The starting design was an antibody Fv, with a heavy chain (HC) and a light chain (LC), modelled against a DNA-binding HxlR family transcriptional regulator from Actinomycetes.

Starting design: VH: QVQLVQSGAEVKKPGSSVKVSCKASGYTFTYYDMNWVRQAPGQGLEWMGEITPSLGRAYYNEKFKAKATITADKSTSTAYMELSSLRSEDTAVYYCARPLGQETQSLAYWGQGTTVTVSS VL: DIQMTQSPSSLSASVGDRVTITCRASQDIEKNLNWYQQKPGKAPKLLIYYATNLQSGVPSRFSGSGSGTDFTFTISSLQPEDIATYFCQQEADNPVTFGGGTKVEIK

Target: MLSGKWTAMLVRELLCGPLRFGELRAALGNPSAKTLTDRLRALEHDGVLTRTLYPEIPPRVEYELTERGRELWPVLTALHDWGVGHPRA

In silico complex, binder last:
């Protein structure tokens, strides 16, 4: 089972648009490149985000939420609120 | 062709500071983190930390967090590392290094090294 | 932090000999291990990444194997220009850490 902590953190960071790998890593407190890559690949496989390579020189790689991934944020927020005993409504 | 060119050797007195530069060329500076690695005389390699140049945000090995300040200047494609309150055990060669890829920490490109000598 | 224990710390061998260096991680790092060569007075040079992949321009006499905690670096036929210190390095968790190095000399 993938960690819900990683899912929520990655979805939150990508809410405002695409980010490069290093920018995501910095925002998450510099997990190892392998740790972040594994989580990003799992989320890509689940249809939460996409990885896009732009064929520039050198290539530029970005990660972006899908529509399904954007819809996940309210769900993650609701689960957090339920977990602390403060139902949202 | 990727190149990392570091500033020249420094001889410093205890208690002073030094700022080492690493000028990058041959690639888009903001697409890769820049790493700093030290090597004390006759010793192995120690990773000191890295900077994400697009954000100007550094991450440090806890061992060096009080000693080093890592910065970057996007406009000149140059990374910097400042060492403060120098002591004799800070005598080492300091390298900048860039990963092979944007999603790895395999250090494929290295500067020539900057020797910092601290003597009383 | 992940500790990398490298052995031997030094070795002497003849030109043409097979040379083997080992590296042990304090926890499972899968194949997240790199090997570097450092010649005296020079910066390290990446030889092998992801335990087994040769970096571009590296001679085929160099190879790496292993996964998990035990890794091996091999020079199939030692050449005079291979005099150097060799380091392993893990990238499974931050801070990235290096082995202590193996100094290789010619008899």
């Amino acid at each position: 089972m993938l960690s819900g902590k990683w899912t929520a953190m990655l979805v939150r960071e990508l809410l405002c648009g695409p980010l490069r790998f290093g920018e995501l890593r910095a925002a998450l407190g510099n997990p190892s490149a392998k740790t972040l890559t594994d989580r990003l690949r799992a989320l890509e496989h689940d249809g939460v985000l996409t990885r896009t390579l732009y064929p520039e020189i050198p290539p530029r790689v970005e990660y972006e939420l899908t529509e399904r991934g954007r819809e996940l944020w309210p769900v993650l927020t609701a689960l957090h609120d339920w977990g602390v005993g403060h139902p949202r409504a | 062709q990727v190149q990392l060119v570091q500033s020249g050797a420094e001889v410093k007195k205890p208690g002073s500071s030094v700022k080492v530069s690493c000028k990058a060329s041959g690639y888009t500076f903001t697409y890769y983190d820049m790493n700093w690695v030290r090597q004390a005389p006759g010793q192995g390699l120690e990773w000191m930390g890295e900077i994400t140049p697009s954000l100007g945000r550094a991450y440090y090995n806890e061992k060096f967090k009080a000693k080093a300040t890592i910065t970057a200047d996007k406009s000149t494609s140059t990374a910097y590392m400042e060492l403060s309150s120098l002591r004799s055990e800070d005598t080492a060669v300091y390298y900048c290094a860039r990963p092979l890829g944007q999603e790895t920490q395999s250090l494929a490109y290295w500067g020539q090294g900057t020797t910092v000598t601290v003597s009383s | 932090d992940i500790q990398m224990t490298q052995s031997p710390s030094s070795l002497s061998a003849s030109v043409g000999d097979r040379v083997t260096i080992t590296c042990r991680a304090s926890q499972d790092i899968e194949k997240n291990l790199n090997w570097y060569q450092q010649k005296p007075g020079k910066a390290p040079k990446l030889l092998i990444y992801y335990a087994t992949n040769l970096q571009s321009g590296v001679p085929s006499r160099f190879s790496g194997s292993g996964s998990g905690t035990d890794f091996t670096f091999t020079i199939s036929s030692l050449q005079p220009e291979d005099i150097a210190t060799y380091f392993c390095q893990q990238e499974a968790d931050n801070p990235v850490t290096f082995g202590g190095g193996t100094k290789v000399e010619i008899k």

Every structure and every effect on binding here was a computational prediction, not a measurement. Numbering is sequential along each chain, and residues without an HC or LC label belong to the target.

The antibody met the target's basic residues with acids: HC Asp33 and HC Glu50 paired with Arg25, HC Glu103 with Arg51, and LC Glu30 with Lys34. The second HC binding loop lay along Glu23, Ala26, Gly29 and Asn30, while the third LC loop hydrogen-bonded to Asn30 and Ser32.

The first design changed HC tyrosine 59 to valine, HC glutamine 102 to arginine and HC glutamate 103 to lysine. The tyrosine had rested on Gly29 and Asn30, the glutamine had bonded to the Pro59 backbone, and the glutamate had engaged Phe21, Arg51 and Tyr63. Introduced into this binder, the changes were a large predicted setback. No reliable pose emerged, but placing positive charge beside Arg51 plausibly turned attraction into repulsion.

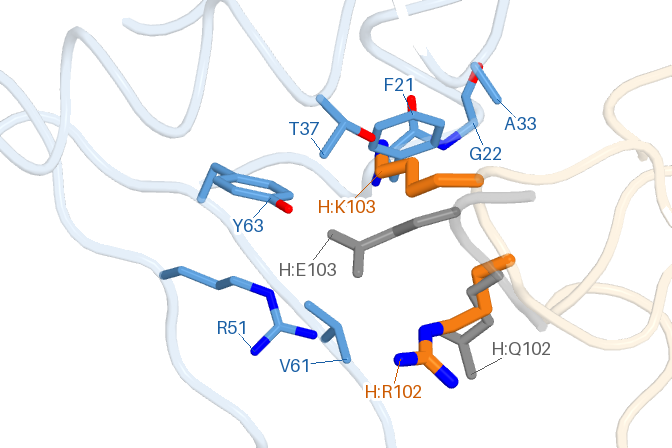
HC glutamate 103 to lysine and glutamine 102 to arginine, overlaid on the starting pose, with old side chains gray, new ones orange, and target residues including Phe21, Arg51 and Tyr63 blue. Only one of the repeated predictions is pictured each time, with dashes for its possible hydrogen bonds; a bond that most other predictions lack is treated as absent in the text.

Again from the start, the second design changed HC arginine 57 to isoleucine, HC glutamine 102 to glutamate and LC asparagine 32 to tryptophan. The old residues had touched Ala26, Pro59 and Lys34, respectively. The set was flagged as a predicted affinity gain and became the running best. HC Ile57 still lay against Ala26, HC Glu102 formed a salt bridge with Arg20 and bonded to the Val61 backbone, and LC Trp32 covered Ala33, Lys34 and Thr37. Both the charge pair and the broader packing may have helped.

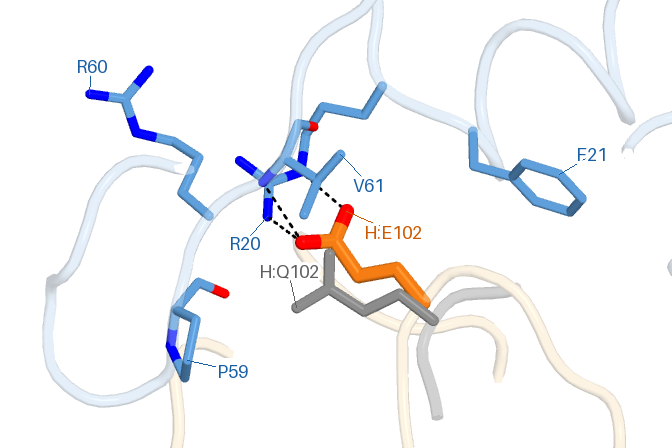
HC glutamine 102 to glutamate, with target Arg20, Pro59 and Val61.

Next came HC tyrosine 31 to phenylalanine, HC leucine 55 to glutamate and HC glutamate 103 to threonine, at positions touching Arg20, Glu23 and the Arg51 patch. When these entered the running best, predicted binding declined sharply. HC Phe31 kept its Arg20 contact, but HC Glu55 sat near the like-charged Glu23, and HC Thr103 reached only Phe21. Repulsion and the lost bonds to Arg51 and Tyr63 were likely costs.

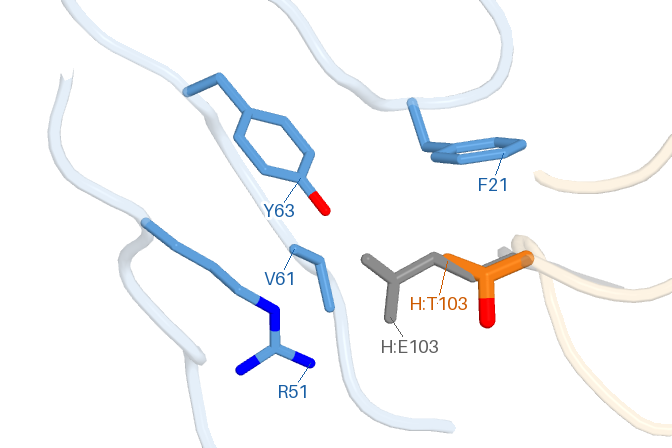
HC glutamate 103 to threonine, with target Phe21, Arg51 and Tyr63.

The fourth design changed HC leucine 55 to asparagine and HC glutamate 102 to phenylalanine. The leucine had leaned on Glu23, and the glutamate had held Arg20 and Val61. The pair was a setback for modelled binding. HC Asn55 only grazed Ala26, while HC Phe102 settled against Leu53 and Pro59, nonpolar contacts that apparently did not repay the losses.

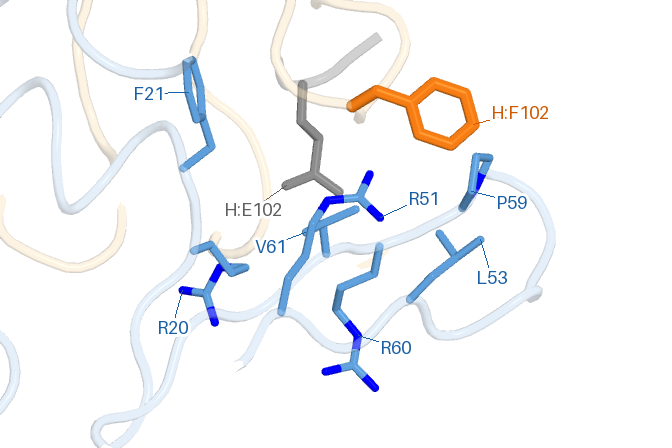
HC glutamate 102 to phenylalanine, with target Arg20, Leu53 and Pro59.

The fifth design changed HC glutamate 50 to leucine and LC alanine 92 to tryptophan. The glutamate had bonded to Arg25 and Asn30, while the alanine had touched Lys34 and bonded through its backbone to Ser32. The computation flagged an affinity loss. HC Leu50 hardly reached the old partners, LC Trp92 kept only Lys34, and HC Gln105 left Ala33. Trading polar bonds for bulk probably hurt.

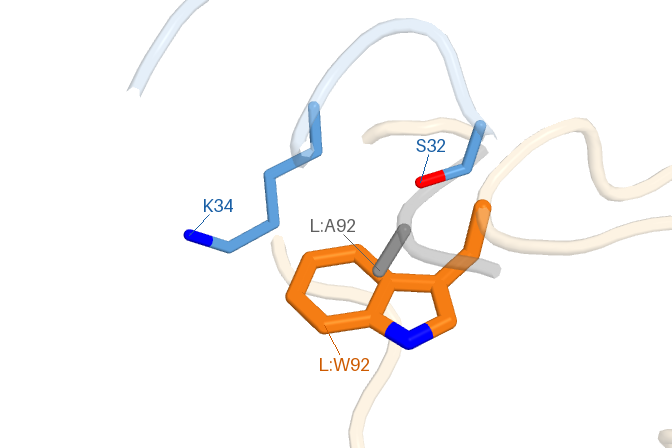
LC alanine 92 to tryptophan, with target Ser32 and Lys34.

HC leucine 55 to tyrosine was then paired with HC glutamate 103 to methionine, again altering the residues facing Glu23 and the Arg51 patch. With these in the running best, predicted binding declined. HC Tyr55 lay on Ala26, which HC Ile57 no longer touched. HC Met103 retained Phe21, but its inability to pair with Arg51 likely contributed to the drop.

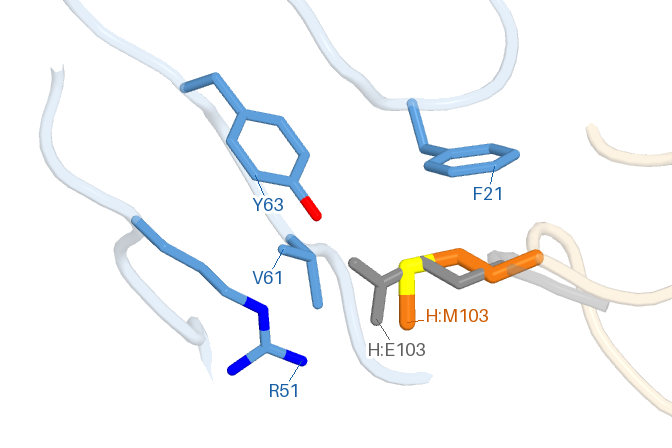
HC glutamate 103 to methionine, with target Phe21, Arg51 and Tyr63.

The seventh design changed LC alanine 92 to valine and LC asparagine 94 to proline. Both had contacted Ser32, with the alanine also touching Lys34 and the asparagine bonding to the Asn30 backbone. In this binder, the changes were a major predicted setback. LC Val92 preserved its contacts, but LC Pro94, which cannot donate a hydrogen bond, lost Asn30, and HC Gln105 lost Ala33. These losses seemingly outweighed new HC backbone bonds to Arg20.

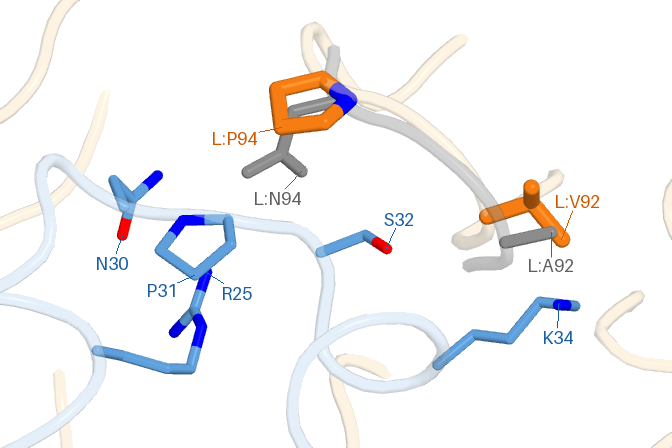
LC asparagine 94 to proline and alanine 92 to valine, with target Asn30, Ser32 and Lys34.

The eighth design changed HC isoleucine 57 to histidine and LC tryptophan 32 to tyrosine. The isoleucine had touched Ala26, and the tryptophan had spanned Ala33, Lys34 and Thr37. The prediction flagged little difference in affinity, and the running best stayed. HC His57 added a hydrogen bond to Asn30, while LC Tyr32 touched only Lys34, so a gain may have offset a loss.

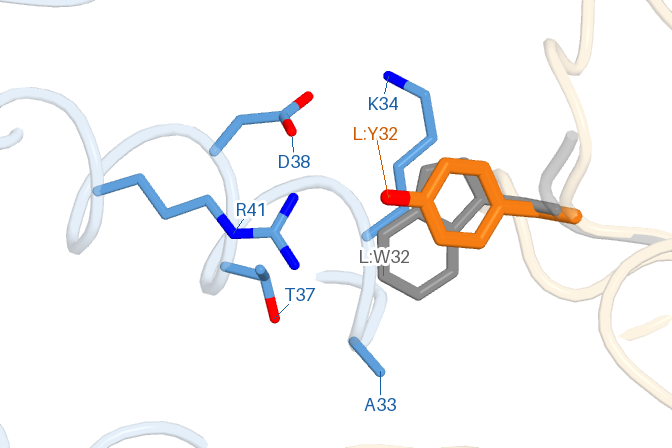
LC tryptophan 32 to tyrosine, with target Ala33, Lys34 and Thr37.

Next were HC tyrosine 59 to threonine and HC glutamine 105 to isoleucine. The tyrosine had covered Gly29 and Asn30, and the glutamine had lain against Arg25 and Ala33, bonding to the latter's backbone. When both were introduced, modelled binding weakened. HC Thr59 kept only Asn30, HC Ile105 merely brushed Arg25, and HC Glu50 lost its Asn30 bond. The shorter, branched side chains probably lacked the necessary reach.

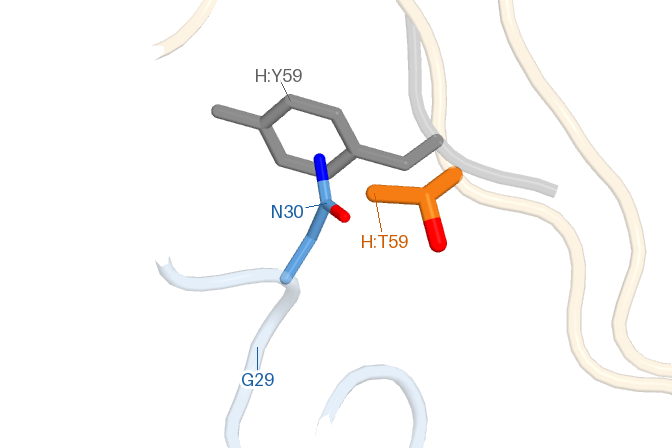
HC tyrosine 59 to threonine, with target Gly29 and Asn30.

The tenth design changed HC tyrosine 31 to proline and LC asparagine 94 to glutamine. The tyrosine had touched Arg20, and the asparagine Asn30 and Ser32. Together the changes were an improvement for predicted binding and were carried forward. HC Pro31 still met Arg20, while LC Gln94 kept the Asn30 backbone bond and added contact with the target's Pro31. The longer amide may have fitted this loop better, though neither change was tested alone.

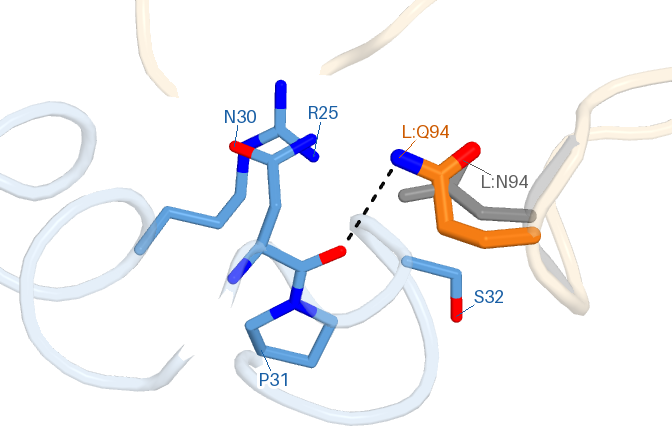
LC asparagine 94 to glutamine, with target Asn30, Pro31 and Ser32.

The new running best then received HC tyrosine 59 to lysine, HC glutamate 102 to methionine and LC aspartate 93 to histidine. The tyrosine had covered Gly29 and Asn30, the glutamate had paired with Arg20, and the aspartate had skimmed Ser32. This set was flagged for a large predicted affinity loss. No dependable pose was available to explain it, although removing two acids and adding a base probably suited this basic surface poorly.

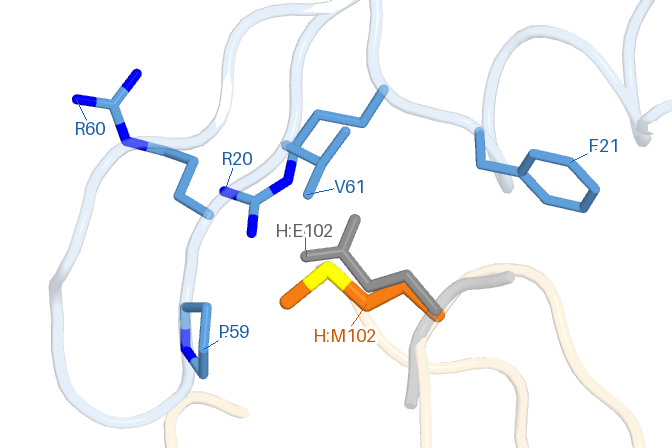
HC glutamate 102 to methionine, overlaid on the earlier pose, with target Arg20, Phe21 and Val61.

The twelfth design changed HC glutamate 50 to isoleucine, LC tryptophan 32 to serine and LC alanine 92 to aspartate. The glutamate had held Arg25 and Asn30, and the LC pair had covered Ser32, Ala33, Lys34 and Thr37. With these introduced, computed binding fell steeply. HC Ile50 scarcely met the target, LC Ser32 made no lasting contact, and LC Asp92 kept only its backbone bond to Ser32. Losing a salt bridge and broad packing together was the likely cause.

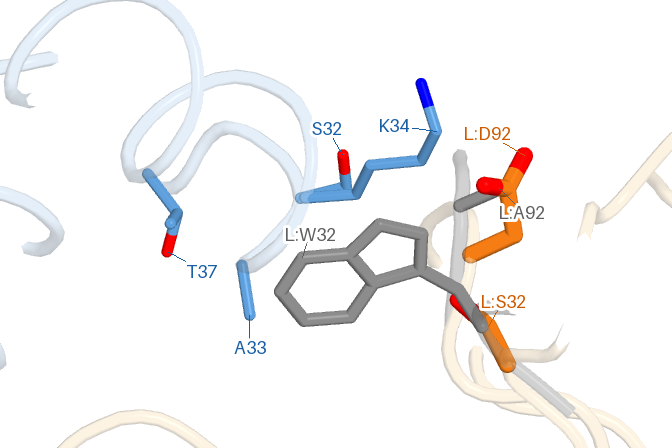
LC alanine 92 to aspartate and tryptophan 32 to serine, with target Ser32, Ala33, Lys34 and Thr37.

Another design combined HC isoleucine 57 to arginine, LC tryptophan 32 to glutamate and LC glutamine 94 to asparagine. These positions had touched Ala26, the Lys34 helix and the Asn30 loop. The combination was a predicted setback. HC Arg57 regained its bond to the Ala26 backbone, but LC Glu32 touched only Lys34, without a salt bridge, and LC Asn94 kept only Asn30. Reduced LC packing plausibly explained the decline.

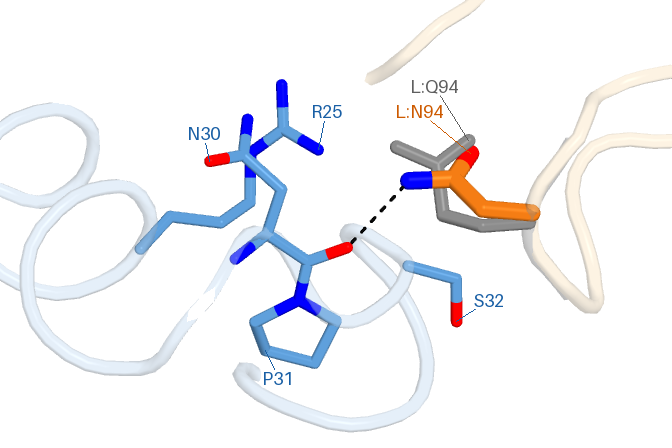
LC glutamine 94 to asparagine, with target Asn30, Pro31 and Ser32.

The fourteenth design changed HC glutamate 102 to aspartate and LC tryptophan 32 to tyrosine, altering the partners of Arg20 and the Lys34 helix. The computation flagged a large affinity loss. HC Asp102 kept the salt bridge and added Phe21 and Val61, while LC Tyr32 touched only Lys34 and LC Gln94 lost the target's Asn30 and Pro31. Since the same tyrosine had appeared in a neutral design, the shorter acid may have shifted the fit, but the contacts did not clearly explain so large a drop.

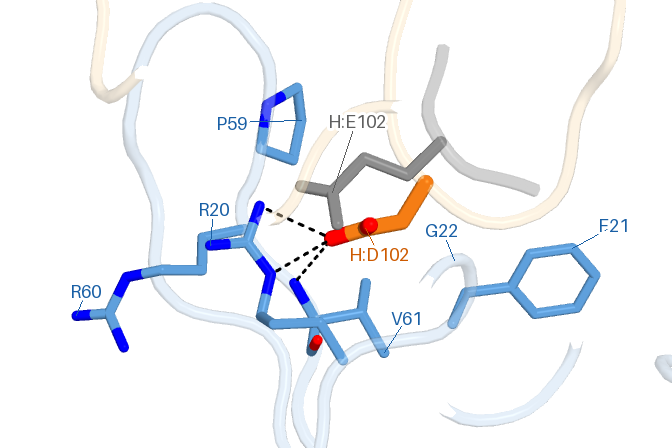
HC glutamate 102 to aspartate, with target Arg20, Phe21 and Val61.

Next came LC glutamate 30 to lysine, LC glutamate 91 to aspartate and LC alanine 92 to leucine. The first had paired with Lys34 while lying near Asp38, the second had only grazed the target, and the third had contacted Ser32 and Lys34. When these entered the running best, predicted binding dropped sharply. The pose was too uncertain to read, though a lysine facing Lys34 could have been repelled.

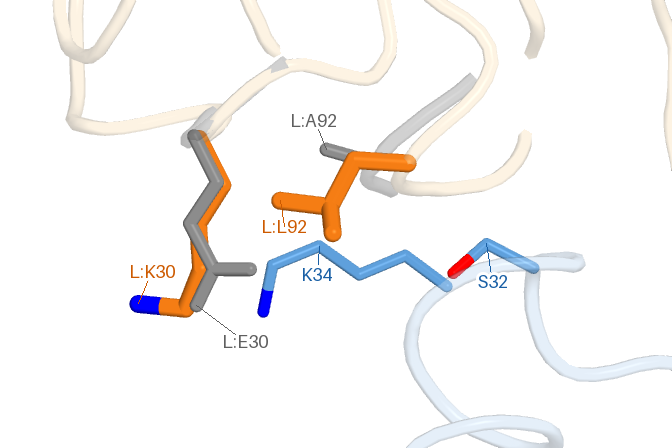
LC alanine 92 to leucine and glutamate 30 to lysine, overlaid on the earlier pose, with target Ser32 and Lys34.

The sixteenth design changed HC serine 54 to asparagine and HC glutamate 103 to glutamine. The serine had hardly reached Glu23, while the glutamate had engaged Phe21, Arg51 and Tyr63. The pair was a large setback for predicted binding. HC Asn54 gained a hydrogen bond to Glu23, but HC Gln103 kept only Phe21. Because glutamine nearly matches glutamate in shape, the missing charge was the likeliest reason.

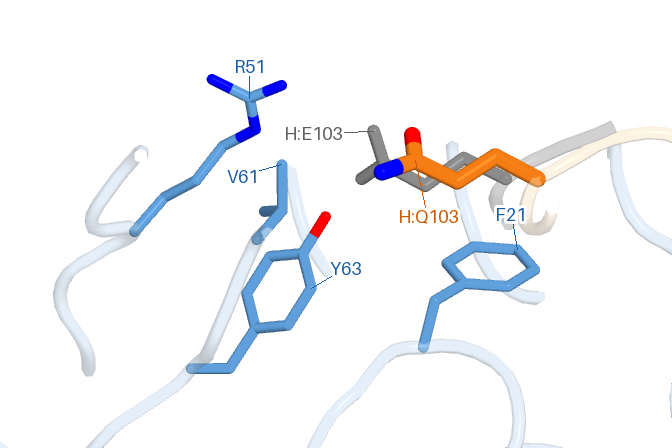
HC glutamate 103 to glutamine, with target Phe21, Arg51 and Tyr63.

The best design overall was the tenth, carrying HC Pro31, HC Ile57, HC Glu102, LC Trp32 and LC Gln94. Its predicted binding was far better than the start's, with moderate confidence in the modelled interface.

Final design: VH: QVQLVQSGAEVKKPGSSVKVSCKASGYTFTPYDMNWVRQAPGQGLEWMGEITPSLGIAYYNEKFKAKATITADKSTSTAYMELSSLRSEDTAVYYCARPLGEETQSLAYWGQGTTVTVSS VL: DIQMTQSPSSLSASVGDRVTITCRASQDIEKWLNWYQQKPGKAPKLLIYYATNLQSGVPSRFSGSGSGTDFTFTISSLQPEDIATYFCQQEADQPVTFGGGTKVEIK

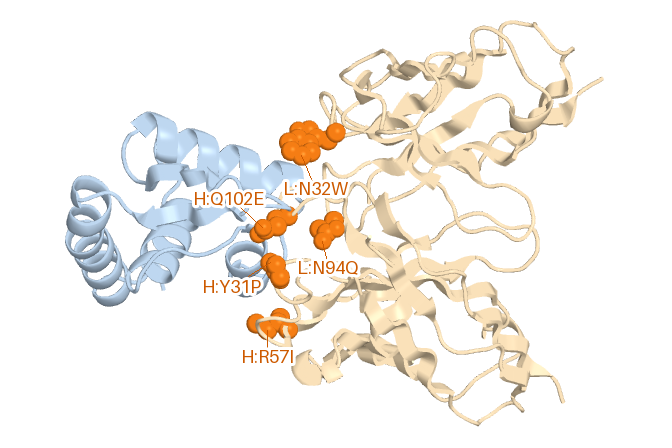
The final complex, with the target pale blue, the binder pale orange and side chains that differ from the start as orange spheres.

Against this target, the predictions favored acids facing the basic residues: HC Glu103 at Arg51 and Tyr63, HC Glu102 at Arg20, HC Glu50 and the never-varied HC Asp33 at Arg25, and LC Glu30 at Lys34. Around these, they favored broad aromatic rings, with LC Trp32 on the Lys34 helix and HC Tyr59 over Gly29 and Asn30. Long amides at HC 105 and LC 94 reached the target's backbone, while nonpolar residues at HC 31, 55 and 57 and a small alanine at LC 92 completed the packing.

The predictions disfavored designs that removed or reversed those acids, put an acid beside Glu23, enlarged LC Ala92 or gave up the amides' backbone bonds. Changes always came in groups, so each preference remained an inference, but one of the most consistent was for glutamate at HC 103: every design that replaced it fared worse.